Substitutions in a minibinder against a transcriptional regulator

The target was a transcriptional regulator: MTTTDTTAAGAGEPTAAPCHGEPGSDKGHNRGPHGYSKQKDQHLKRLRRIEGQIRGLQRMVEEDVYCIDILTQVSAGTKALQSFALQLLQEHLRHCVADAAVKGGDEIDTKVAEATAAIARLLRS

Starting minibinder: NDEAVALKIIAALSTAIAWGTTKIALDMAPPDDGEGIAALRRELERHKDLLREHKAFLEKNASPKIKRTPAYQALIALIEEVLAQ

A model of the two together, with the target as the first chain:
């Protein structure tokens, strides 16, 4: 908890500089980019589409669009995020299948519990 | 046998994901695409049928030790929530 302070100039602590502005400064790339770059690219593409949906919602609010039409777009964005999350979980389960084939199944209980809880949260929500 | 039960647990989770993906597609389907809506509803029912089969297998074949685990109990609860849709 950093102090907030009215020392007029800064928001107290230095502005939360983006922790990862790819500064090249501390060798961000040497910390190991994620090892699945093709899957990462697909995920980022889906997230960019969702980002566009959020920007669309901002414009609808600025333009005083009828709220029921805004709620329709909120629902679409929510469903897009849920679909994205389910795709992440499907990829996780693929790894669980590979682990079961190597390890004989007994060592996957923790991964199964985690996946089950994540799926349940997504389907309830 | 424990290996068969583990694989069925994974199959059940995969089927629940497929159900969820299909449910989202149905929720987003254009209202005037009656054929597409009907196809998606048949797919949802097919996933539910598979979940019933997975659940029956697990109830018959999982040992009492496995059935007491939080992971197994959570999976069964998840399947039941989907089937109640």

Nothing was measured in a lab, and all structures and outcomes below were computed predictions.

1. Incorporating Gly20Ala was predicted to leave affinity about the same. Gly20, in the binder's first helix, had only grazed target Leu86 and Leu123. The added methyl group rested against Leu86, but this small contact brought no clear benefit, and the starting design remained the parent sequence.

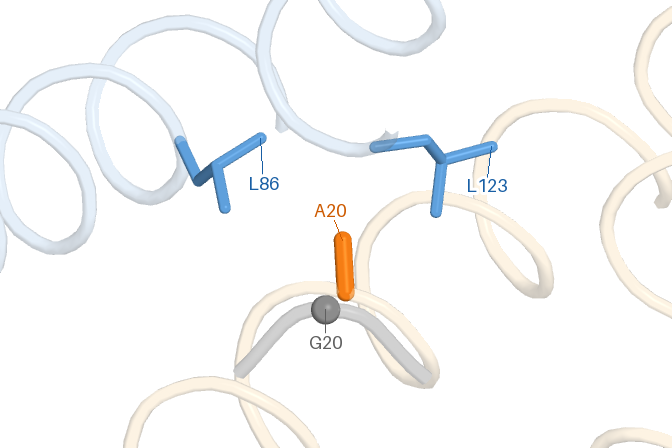
Gly20Ala beside target Leu86 and Leu123, with the old side chain in gray, the new one in orange and target residues in blue. Only one of the repeated predictions is pictured each time, with dashes for its possible hydrogen bonds; the text follows the consensus of the predictions, so the two can differ.

2. The Ala16Lys variant lost predicted affinity and was dropped. Ala16, also in helix 1, had lightly touched target Ile119. The lysine variant could not be placed reliably on the target, so its contacts were unknown, but a long, charged side chain probably suited this hydrophobic surface poorly.

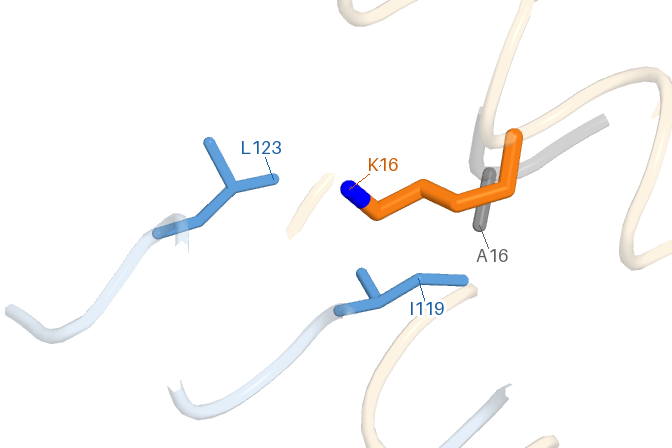
Ala16Lys with target Ile119 and Leu123.

3. When Glu3Lys, Ile10Leu and Ile17Lys were applied together in helix 1, predicted binding went down, and the parent sequence stood. Glu3 had made no consistent contact, Ile10 had lain against target Cys96, Val97 and Ile108, and Ile17 had nestled among target Leu86, Leu89, Gln90, Leu93 and Ile119. No dependable complex emerged for the variant. Burying a charge at position 17 was a plausible cause, although the three substitutions were not separated.

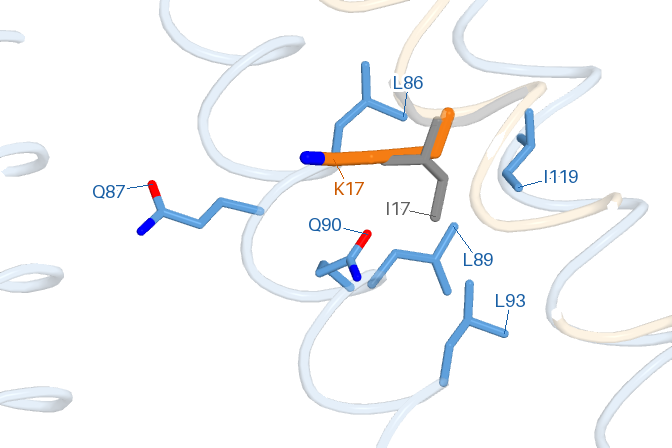
Ile17Lys with target Leu86, Leu89, Gln90, Leu93 and Ile119.

4. For Ile10Ser, modelled affinity was essentially unaltered. Serine kept only target Val97 from isoleucine's three partners, while binder Ala71 picked up contacts with target Asp109 and Val112. Those may have offset the lost packing, or position 10 may have mattered less than its contacts suggested. The parent sequence kept Ile10.

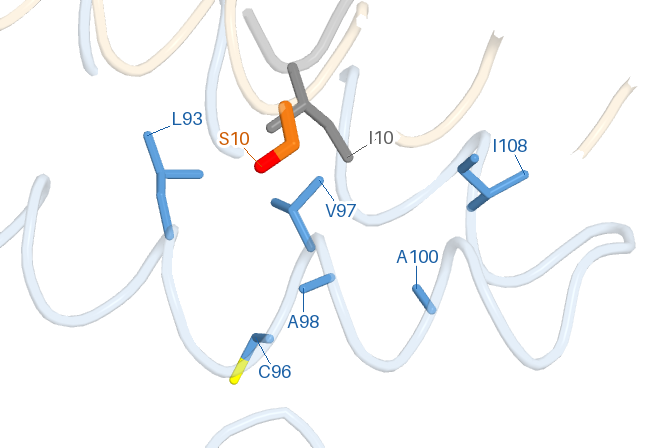
Ile10Ser with target Leu93, Cys96, Val97 and Ile108.

5. Glu3Arg was predicted to benefit binding and entered the parent sequence. Where glutamate had lacked a steady partner, arginine just reached target Ala100 and Ala101. Such light contact explained little. One possibility was that a positive charge better suited the neighboring stretch of target, which carried Asp106 and Asp109.

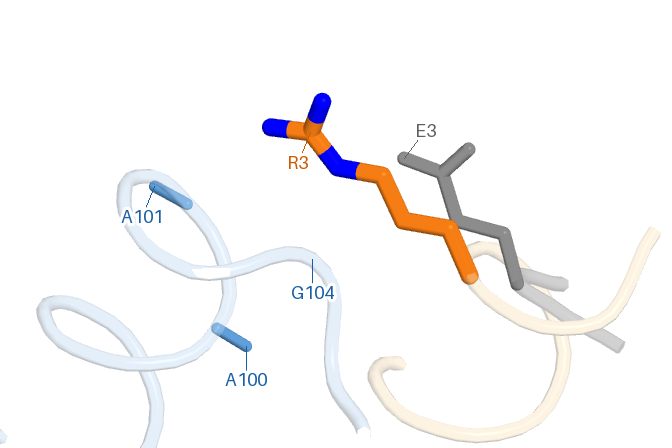
Glu3Arg with target Ala100, Ala101 and Gly104.

6. Leu7Phe rendered the binder no more or less sticky in the prediction. This helix 1 leucine had skimmed target Val97 and Ala100, whereas phenylalanine leaned on target Ala101. The larger ring apparently traded one modest contact for another, and it was not kept.

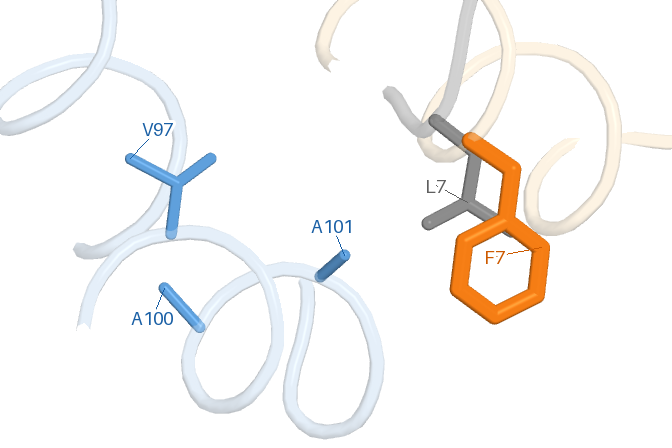
Leu7Phe with target Val97, Ala100 and Ala101.

7. Incorporating Ile17Tyr and Thr69Lys sharply reduced predicted affinity, and neither was retained. Ile17 had occupied the target's leucine-rich patch, while Thr69, in a binder loop, had made no stable contact. The variant's binding geometry was too uncertain to interpret. Tyrosine's bulky ring and hydroxyl may not have fitted where isoleucine had, though a cost from the lysine could not be excluded.

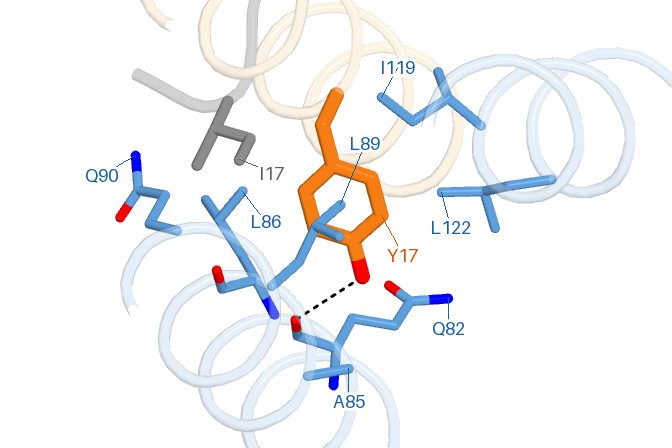
Ile17Tyr with target Leu86, Leu89, Gln90 and Ile119.

8. The Thr21Gln variant gained predicted affinity and became the parent sequence. Threonine in helix 1 had only brushed target Leu86. Glutamine packed against target Ser83 and Leu86 and hydrogen-bonded to both the side chain and backbone of Ser83. Its extra length probably brought the amide to partners that threonine could not reach.

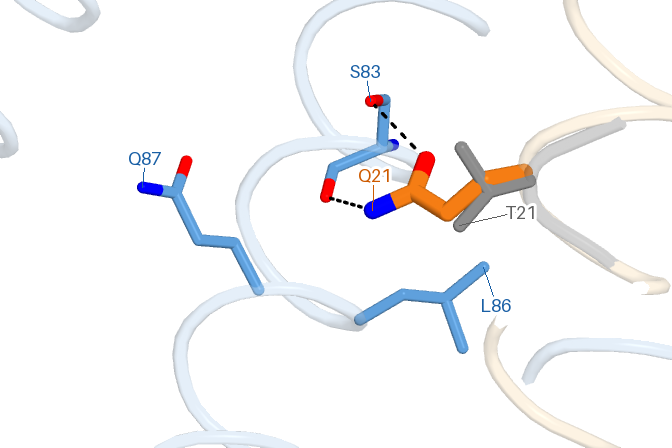
Thr21Gln with target Ser83, Leu86 and Gln87.

9. When Ile17Met and Ala71Tyr were applied, computed binding fell steeply, so both were discarded. Ile17 had sat in its hydrophobic patch and Ala71, in helix 4, against target Ala113, but the variant gave no trustworthy arrangement. Flexible methionine might have replaced branched isoleucine poorly, or tyrosine might have crowded the target helix. This step could not distinguish the two.

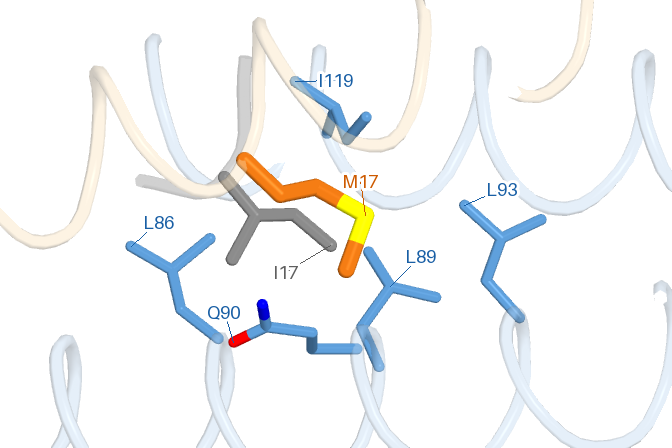
Ile17Met with target Leu86, Leu89, Gln90, Leu93 and Ile119.

10. For Asp2Ser, Ala71Gly and Leu75Val together, predicted affinity improved, and all three were carried forward. Position 71 exchanged packing on target Ala113 for a backbone hydrogen bond to target Asp109. Binder Thr69 also bonded to Asp109, and binder Ala74 settled against target Thr116. Val75 lightly touched target Val112 as well as Thr116, which leucine had already grazed, and Ser2 brushed target Gly105 where aspartate had had no regular partner. Smaller side chains may have let helix 4 sit closer, but no single substitution could be credited.

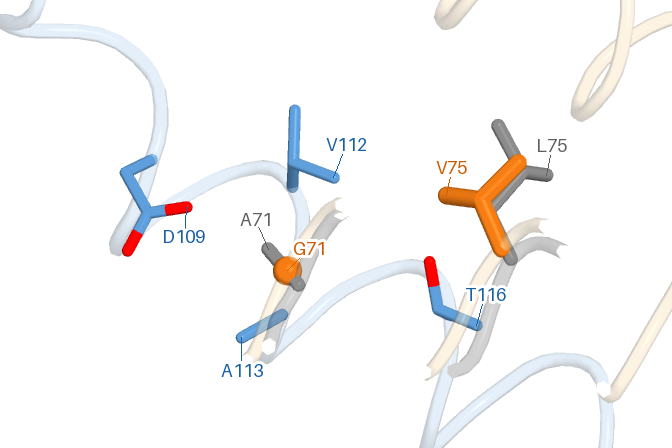
Ala71Gly and Leu75Val with target Asp109, Val112, Ala113 and Thr116.

11. Ile10Val with Leu13Ser was predicted to be detrimental relative to the parent sequence, which stayed unchanged. Leu13 in helix 1 had packed against target Leu93, Thr116 and Ile119. Serine kept Leu93 and hydrogen-bonded to Thr116 but lost Ile119, while position 10 kept target Val97 and swapped Cys96 for Leu93. Binder Ile9 also lost its contact with target Val112, and binder Thr69 its bond to Asp109. Since position 10 had tolerated serine earlier, the loss of leucine's hydrophobic bulk seemed the likelier cause.

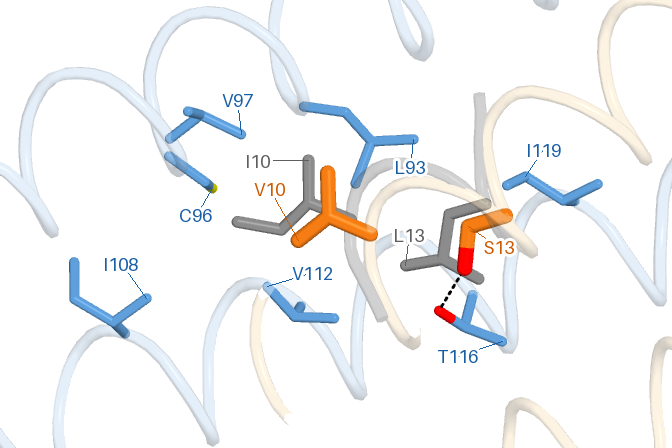
Leu13Ser and Ile10Val with target Leu93, Cys96, Val97, Thr116 and Ile119.

12. Ile9Gln and Ala18Gln, both in helix 1, made the modelled binder stickier and joined the parent sequence. Gln9 lay against target Val112 as isoleucine had, and Gln18 just reached target Gln90, where alanine had made no lasting contact. Packing also appeared from binder Ala6, Leu7 and Ile10 to target Gly105, Ala100 and Leu93, respectively. The gain may have reflected a small reseating of the helix, with each glutamine's share unresolved.

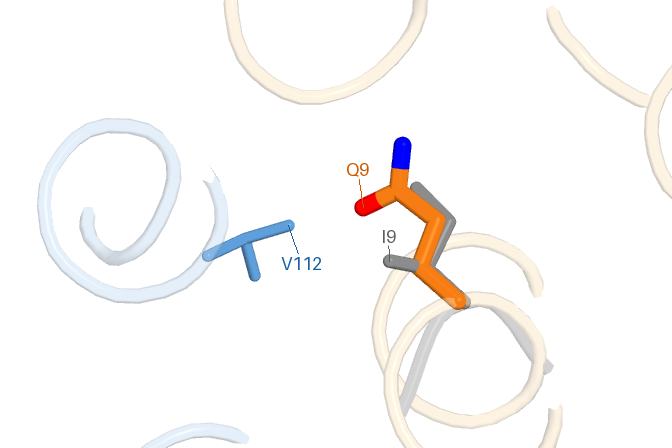
Ile9Gln with target Val112.

13. Incorporating Ser2Ala did not appreciably alter predicted affinity, and serine stayed. Ser2 had skimmed target Gly105 and Asp106, while alanine touched only Gly105, and binder Ala6 lost its packing on that glycine. These contacts at the tip of helix 1 seemed to count for little.

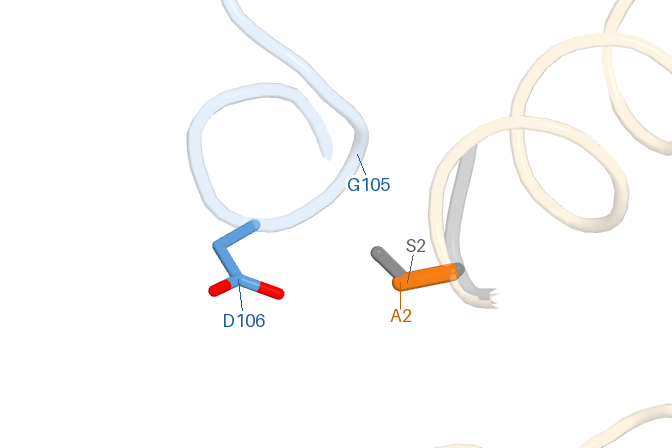
Ser2Ala with target Gly105 and Asp106.

14. The variant carrying Ala6Ile and Ala16Ile roughly kept its predicted affinity and was not adopted. Position 6 retained target Ile108 but lost Gly105, and Ile16 remained as loosely engaged with target Ile119 and Leu123 as alanine had been. Binder Arg3 gained a hydrogen bond to the backbone of target Ala100, while binder Leu7 and Gln9 lost their packing on Ala100 and Val112. Set beside step 2, this suggested that position 16 accepted added hydrophobic bulk more readily than lysine.

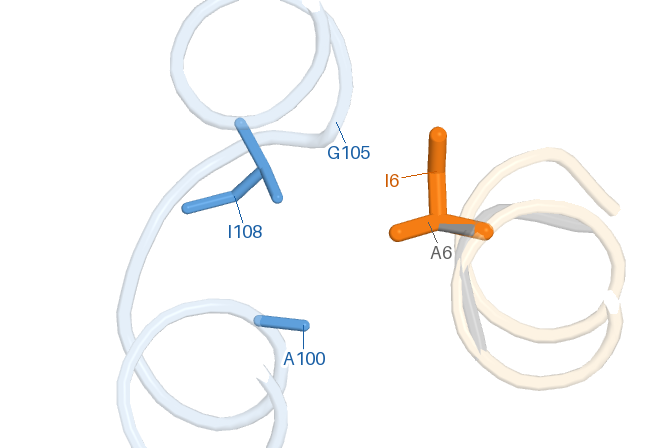
Ala6Ile with target Ala100, Gly105 and Ile108.

15. When Gly71Tyr was applied, predicted binding dropped a long way, and glycine was kept. Tyrosine packed against target Asp109 and Ala113, but the backbone hydrogen bond to Asp109 disappeared. Helix 1 was affected too: binder Leu13 gained target Val112 and Ala115, while binder Ala6, Leu7 and Gln9 lost Gly105, Ala100 and Val112, respectively. The ring probably obstructed the close approach of helix 4, which could also have contributed to the loss in step 9.

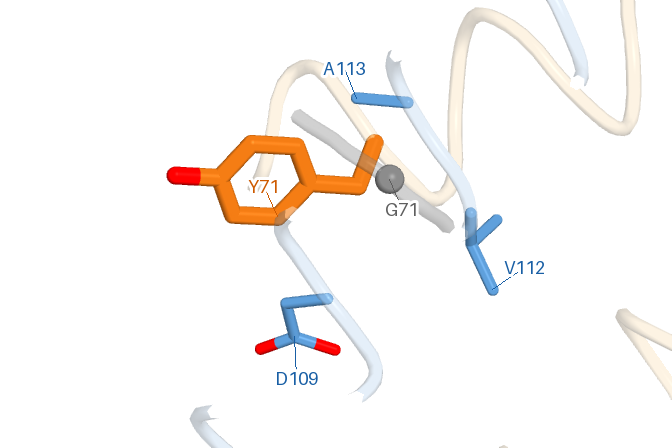
Gly71Tyr with target Asp109, Val112 and Ala113.

16. For Ala6Ser, computed affinity was about unchanged, and the parent sequence kept alanine. Packing against target Gly105 and Ile108 gave way to glancing contacts with target Ala100 and Ile108. Together with step 14, this suggested a tolerant position.

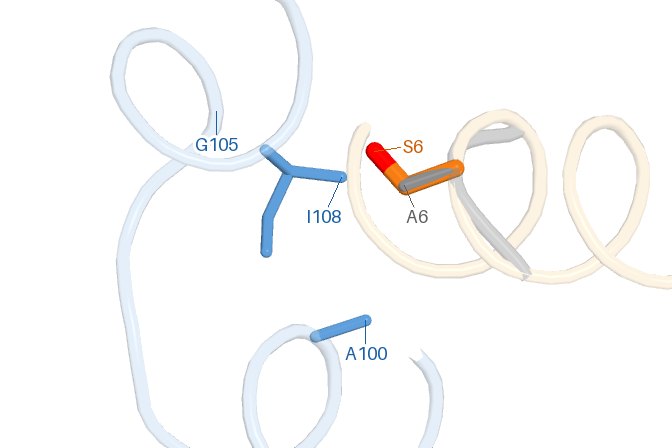
Ala6Ser with target Ala100, Gly105 and Ile108.

The best design overall came from step 12 and was predicted to bind far better than the start. It carried Asp2Ser, Glu3Arg, Ile9Gln, Ala18Gln, Thr21Gln, Ala71Gly and Leu75Val.

Final sequence: NSRAVALKQIAALSTAIQWGQTKIALDMAPPDDGEGIAALRRELERHKDLLREHKAFLEKNASPKIKRTPGYQAVIALIEEVLAQ

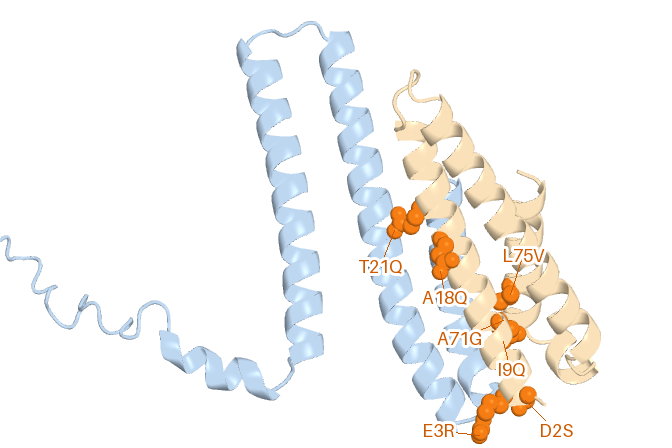
The final complex, with the target in pale blue, the binder in pale orange and side chains that differ from the start as orange spheres.

The predictions favored an aliphatic core on helix 1, with binder Leu13 and Ile17 covering target Leu86, Leu89, Leu93 and Ile119. On either side, glutamine at 21, bonded to target Ser83, and arginine at 3 each helped alone. On helix 4, they favored small residues, with Gly71 and Val75 accompanying hydrogen bonds from binder Thr69 and Gly71 to target Asp109. Other contacts persisted but were never varied: binder Trp19 on target Leu123, binder Ile24, Asp27 and Met28 around target Lys79, binder Leu78 on target Thr116, Ile119 and Ala120, and a salt bridge from binder Glu81 to target Arg124.

Binder positions 2, 6, 7, 10 and 20 each tolerated a single substitution without benefit. The predictions argued against lysine at 16 and especially tyrosine at 71. Serine at 13 and lysine, tyrosine or methionine at 17 also looked unfavorable, although these were only tested alongside other substitutions.